Engineer: The target is a bacterial toxin-antitoxin system antidote component, with this sequence: MTDWQDRISIDPNVCHGRPCIKGTRIWVSLIVDNLAEGISEQELLAAYPQLTIEDIRAALAYAAEMTRERIIPIPAKATGA

The starting antibody Fv, numbered sequentially along each chain, is: VH: EVQLVESGGGLVQPGGSLRLSCAASEFSVSSNAMSWVRQAPGKGLEWVSVIFSDGSTYYADSVKGRFTISRDNSKNTLYLQMNSLRAEDTGVYYCARRILARLDYWGQGTLVTVSS VL: DIQMTQSPSSLSASVGDRVTITCQASQDIIHKLNWYQQKPGKAPKLLIFDTNLSSTGVPSRFSASGSGTDFTFTISSLQPEDIATYYCHQGKTVRTTFGQGTRLEIK

Analyst: All structures and outcomes here come from computation, and none has been measured in an assay.

Engineer: The first mutant is VL I30D, in CDR-L1. How does it fare?

Analyst: Predicted binding is reduced. The edit trades a hydrophobic side chain for a negative charge, but neither design has a reliable placement on the target, so no contact can explain the drop. The starting design remains the parent.

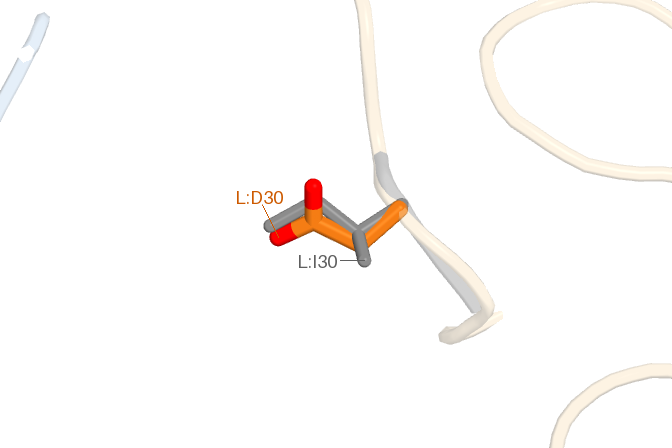
VL I30D is shown with the old binder laid onto the new pose, the old side chain gray and the new one orange, with no target residue (blue in these close-ups) near enough to draw. Each close-up shows one of several predicted models, with close polar atoms joined by dashes; the description keeps to bonds found in a majority of the models.

Engineer: What about VL D50Y, in CDR-L2?

Analyst: It is predicted to impair binding. A small acid becomes a large aromatic, but the pose is again uncertain before and after, so the structural cause is unknown. The parent keeps VL Asp50.

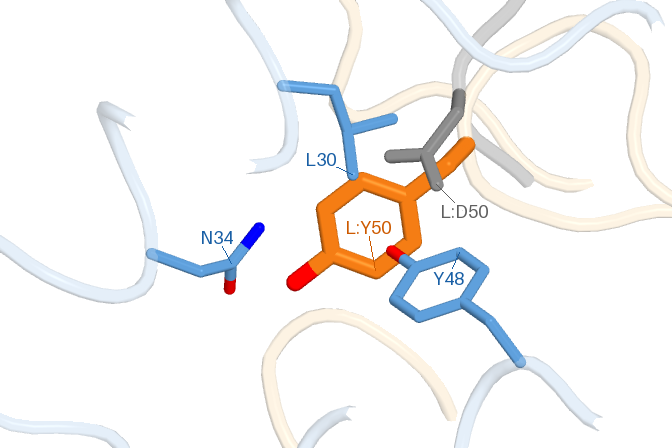
VL D50Y is shown with target Leu30, Asn34 and Tyr48.

Engineer: And VL I30R?

Analyst: That is expected to enhance affinity. Where the parent has no dependable pose, this mutant has one, with VL Arg30 lying against target Asp33 and forming salt bridges to both Asp33 and Glu37. These acids sit about a turn apart on a helix, so a positive charge may help the antibody settle there. This mutant becomes the parent.

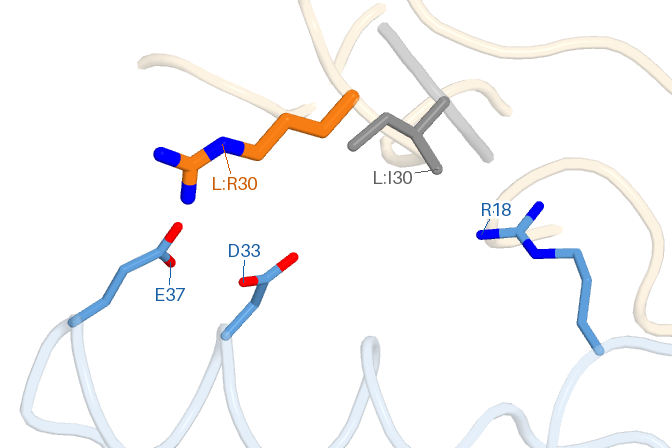
VL I30R is shown with target Arg18, Asp33 and Glu37.

Engineer: What does VL N52H do in CDR-L2?

Analyst: Predicted binding is greatly improved. VL Asn52 hydrogen bonds to target Arg25 through its own backbone. Histidine bonds to the backbone of Arg25 and also packs against Arg25 and Trp27, both in a target loop. Its flat, polar ring probably suits the site because it combines packing with hydrogen bonding. VL Leu53 loses its contact with target Tyr48, but the edit is carried forward.

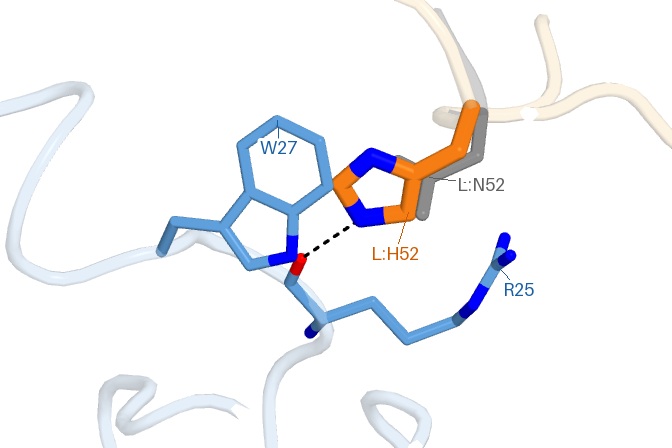
VL N52H is shown with target Arg25 and Trp27.

Engineer: Further along that loop, what about VL S55A?

Analyst: Predicted binding is essentially unchanged. Neither serine nor alanine makes a lasting contact with the target, so the hydroxyl seems to matter little. The parent stays as it is.

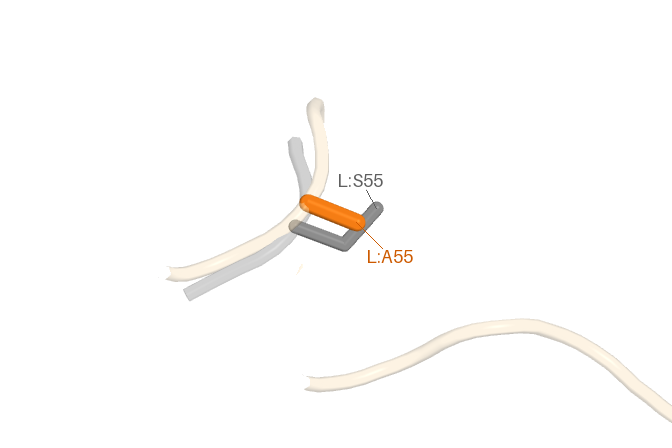
VL S55A is shown, with no target residue close enough to draw.

Engineer: How does VL H52W compare with the parent?

Analyst: It is expected to reduce affinity sharply. Tryptophan still rests on target Arg25 and Trp27 and also reaches Cys15, but the hydrogen bond to the Arg25 backbone is gone. VL Thr51 comes away from target Trp27, while VL Leu53 regains target Tyr48. The larger ring appears to disturb the fit of the loop, and VL His52 is retained.

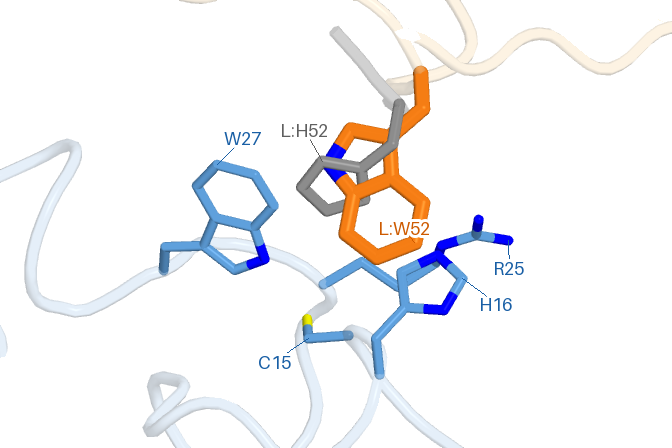
VL H52W is shown with target Cys15, His16, Arg25 and Trp27.

Engineer: In CDR-H3, what is the effect of VH R102S?

Analyst: Predicted binding is much reduced. VH Arg102 hydrogen bonds to the backbone of target Ala47, whereas serine holds no consistent contact and is presumably too short to reach. VL Asp50 also stops packing on target Tyr48, which suggests the arginine helps organize this region across both chains. It stays in the parent.

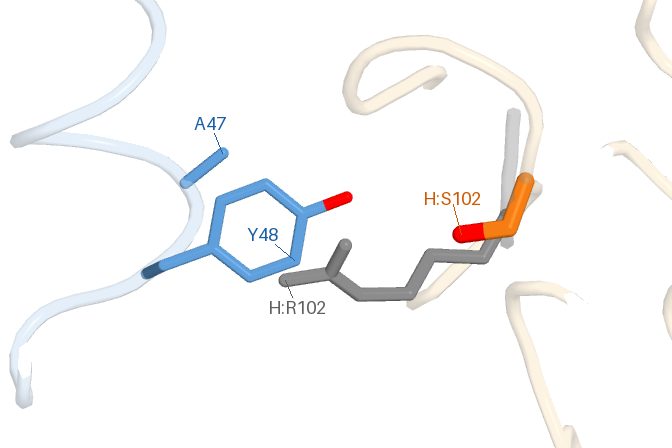
VH R102S is shown with target Ala47 and Tyr48.

Engineer: What happens with VL D50Q?

Analyst: It is predicted to impair binding severely. VL Asp50 packs against target Leu30 and Tyr48 and hydrogen bonds to Tyr48. Glutamine keeps the bond and the Leu30 contact but no longer packs on the tyrosine. VL His31 gains contact with target Asp33, and VL His52 loses its packing on target Arg25. The extra length or the missing charge could be responsible, and this edit cannot separate them. It is not kept.

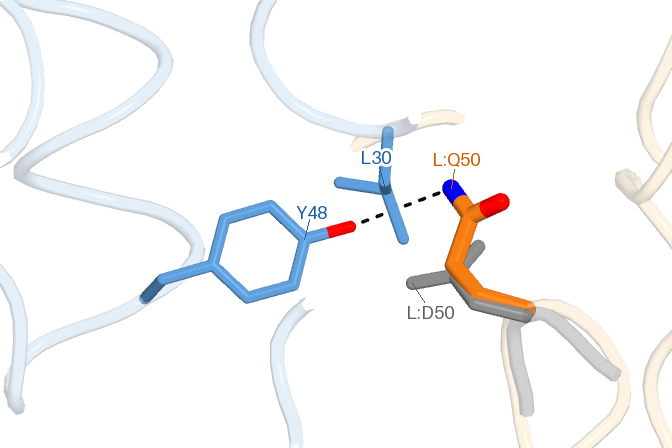
VL D50Q is shown with target Leu30 and Tyr48.

Engineer: And VL D50W at the same position?

Analyst: Predicted binding is greatly reduced here too. Tryptophan lies against target Trp27, Leu30 and Asn34 but gives up both the packing and the hydrogen bond with Tyr48. VL His31 also loses target Leu30, and VL Thr51 loses target Trp27, as though the ring crowds them out. With tyrosine and glutamine also unfavorable, the site seems to prefer the short, acidic VL Asp50, which remains.

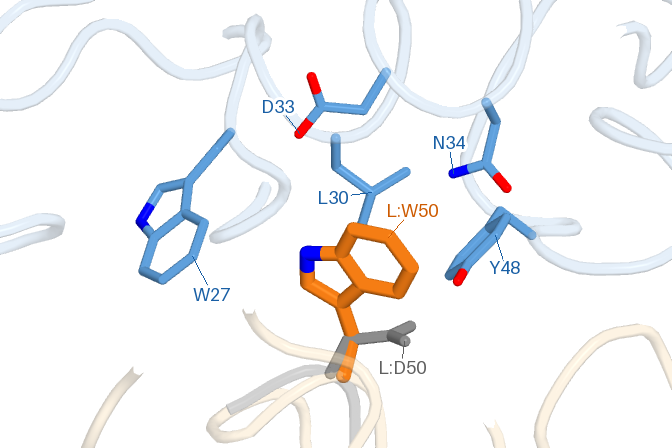
VL D50W is shown with target Trp27, Leu30, Asp33, Asn34 and Tyr48.

Engineer: In CDR-L1, what comes of VL H31K?

Analyst: It is expected to reduce affinity substantially. VL His31 packs on target Trp27 and Leu30. Lysine holds only Trp27 and brings its positive charge near target Arg18. The salt bridge from VL Arg30 to target Asp33 also disappears, although VL Leu53 picks up target Tyr48. Repulsion and the loss of a ring against Leu30 are plausible causes. The parent keeps histidine.

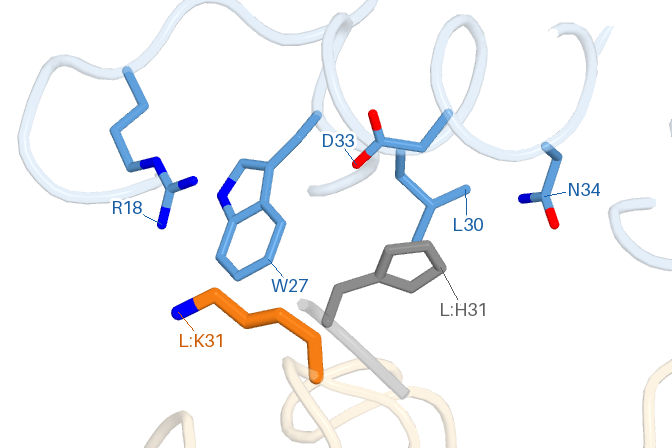
VL H31K is shown with target Arg18, Trp27, Leu30, Asp33 and Asn34.

Engineer: What about VL T51I, in CDR-L2?

Analyst: This edit is predicted to improve binding. Both residues pack on target Trp27, but isoleucine offers the indole a larger, wholly nonpolar side chain. Next door, VL His52 gains a further hydrogen bond to target Arg25. Better hydrophobic packing may therefore also seat the loop more favorably. This mutant is the new parent.

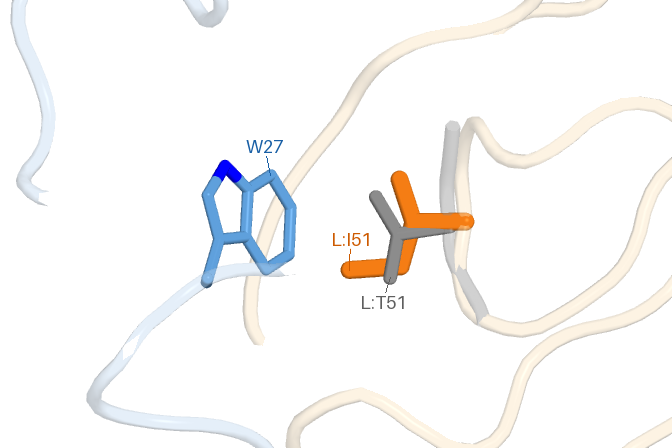
VL T51I is shown with target Trp27.

Engineer: How does the framework edit VL F49I do?

Analyst: Predicted binding is strongly reduced. VL Phe49 packs against target Tyr48, which isoleucine only grazes. VH Arg102 gains packing and a hydrogen bond with that tyrosine, but these do not make up the difference. The broad aromatic surface seems important, even though it comes from the framework, and VL Phe49 stays.

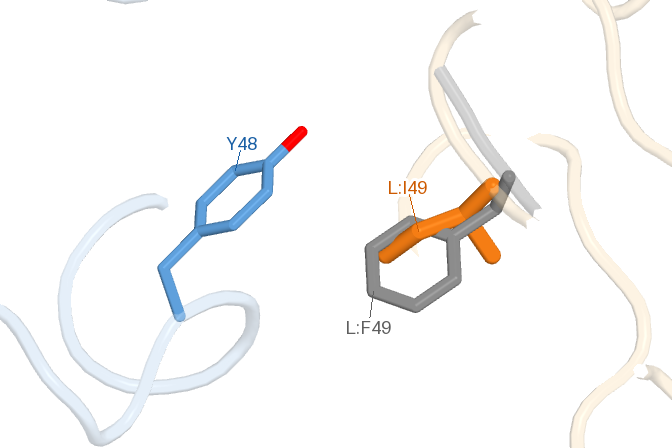
VL F49I is shown with target Tyr48.

Engineer: What is the outcome for VL H52K?

Analyst: It is expected to reduce affinity by a large margin. Lysine still packs on target Arg25 and Trp27 and preserves the hydrogen bonds that involve backbone atoms. However, it loses the further bond that histidine makes to Arg25, and it puts a positive charge beside that arginine. Histidine is usually mostly neutral, so it probably avoids this repulsion. The parent is unchanged.

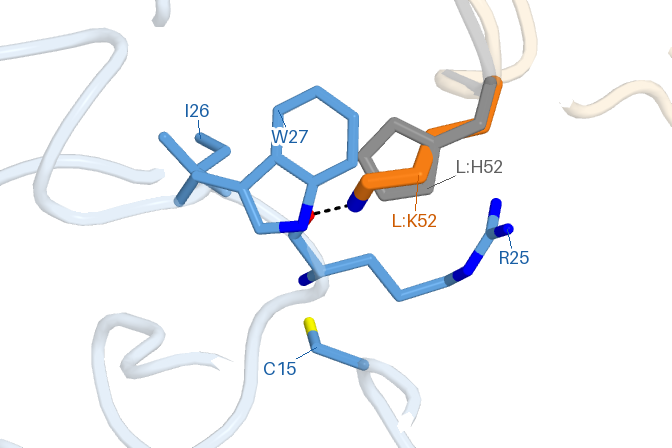
VL H52K is shown with target Cys15, Arg25, Ile26 and Trp27.

Engineer: What if VL R30I restores the starting residue?

Analyst: Predicted binding is about the same. In the current parent, VL Arg30 only brushes target Asp33 and Glu37, and isoleucine does likewise. The earlier benefit of arginine apparently depends on context: with the CDR-L2 edits in place, its salt bridges are absent and it seems dispensable. Since reverting gains nothing, the parent keeps VL Arg30.

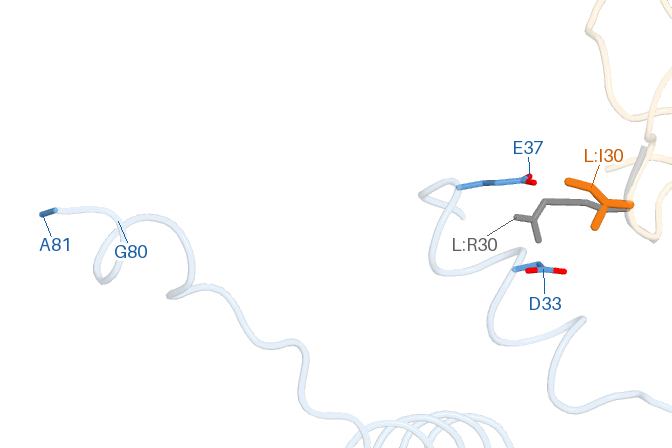
VL R30I is shown with target Asp33, Glu37, Gly80 and Ala81.

Engineer: And VL H52S?

Analyst: It is predicted to impair binding. Serine makes only glancing contact with target Arg25, losing the hydrogen bonds and the packing on Arg25 and Trp27. The drop is milder than with tryptophan or lysine, which suggests that leaving this site underfilled costs less than adding bulk or positive charge. VL His52 remains.

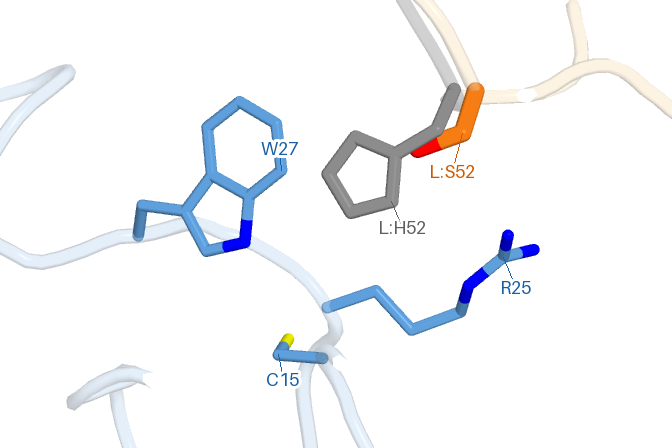
VL H52S is shown with target Cys15, Arg25 and Trp27.

Engineer: What does VL H31W do?

Analyst: Predicted binding is roughly unchanged. In this parent, VL His31 packs on target Trp27, Ser29 and Leu30 and hydrogen bonds to Ser29 and Asp33. Tryptophan gives up those bonds and packs on Leu30 and Asn34. Its larger surface may compensate, though the contacts alone do not explain the tie. Both rings keep Leu30, which lysine does not. The edit is not carried forward.

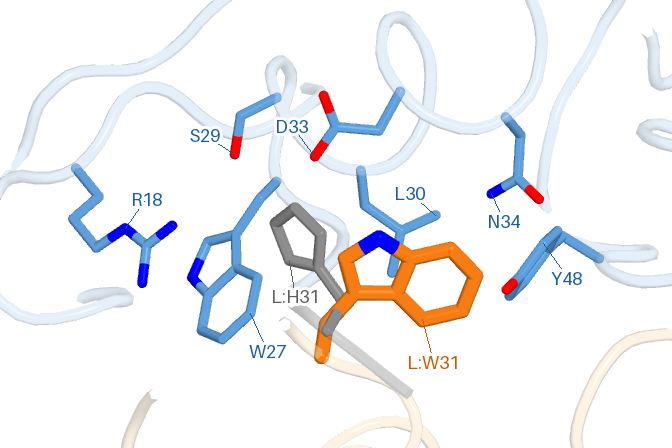
VL H31W is shown with target Arg18, Trp27, Ser29, Leu30, Asp33, Asn34 and Tyr48.

Engineer: How about VL D28F, also in CDR-L1?

Analyst: It leaves predicted binding much as it is. Neither residue engages the target consistently, which probably explains why such a large chemical change has so little effect. The parent keeps VL Asp28.

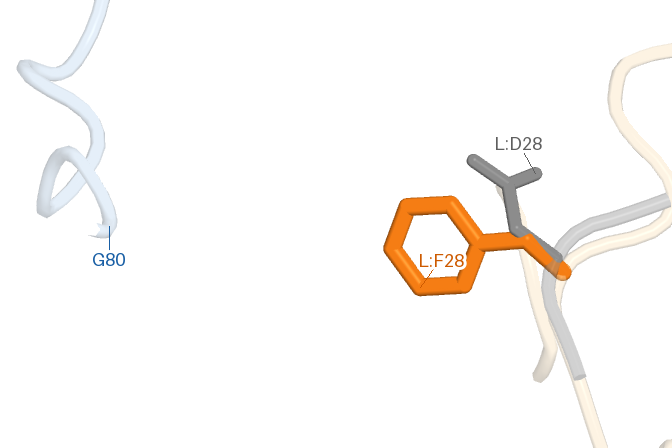
VL D28F is shown with target Gly80.

Engineer: Which design is best overall?

Analyst: The one carrying VL I30R, T51I and N52H. Its predicted binding is greatly improved over the start, and its interface is modelled with confidence. Its sequence is: VH: EVQLVESGGGLVQPGGSLRLSCAASEFSVSSNAMSWVRQAPGKGLEWVSVIFSDGSTYYADSVKGRFTISRDNSKNTLYLQMNSLRAEDTGVYYCARRILARLDYWGQGTLVTVSS VL: DIQMTQSPSSLSASVGDRVTITCQASQDIRHKLNWYQQKPGKAPKLLIFDIHLSSTGVPSRFSASGSGTDFTFTISSLQPEDIATYYCHQGKTVRTTFGQGTRLEIK

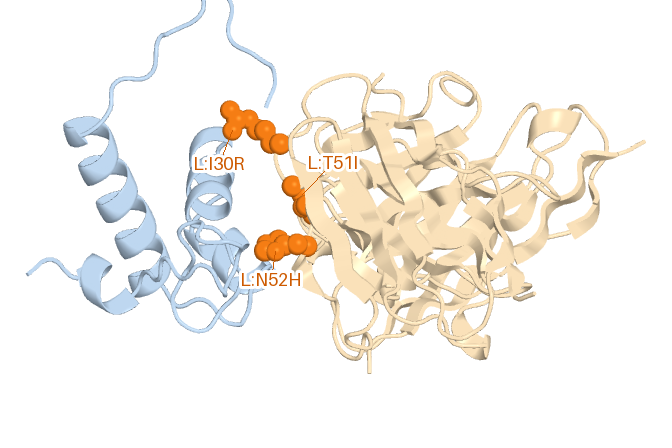
The whole final complex is shown with the target pale blue, the binder pale orange and the side chains that differ from the start as orange spheres.

Engineer: So what does this target want from a binder?

Analyst: The predictions favor a close fit between CDR-L2 and the target loop holding Arg25 and Trp27. That means a compact ring able to hydrogen bond, histidine, at VL position 52, and a hydrophobic side chain, isoleucine, at VL position 51. VL Leu53 adds packing on target Arg25 and Ile26.

Around target Ala47 and Tyr48, they favor aromatic VL Phe49, short acidic VL Asp50, and the long VH Arg102 reaching the Ala47 backbone. VH Ile99 packs on Ala47, and VH Leu100 on Ile39, Ala47 and Tyr48, though neither position is varied here.

Along the target helix, VL position 31 does best with a ring against Leu30, either histidine or tryptophan. VL Lys32, also untested, forms a salt bridge with target Glu37. VL position 30 accepts arginine or isoleucine in the final context, and VL positions 28 and 55 tolerate the edits tried.

The predictions disfavor lysine beside target Arg18 or Arg25, larger residues at VL position 50, and either tryptophan or serine at VL position 52. They also argue against replacing VL Phe49 or VH Arg102 with side chains too small to keep their contacts.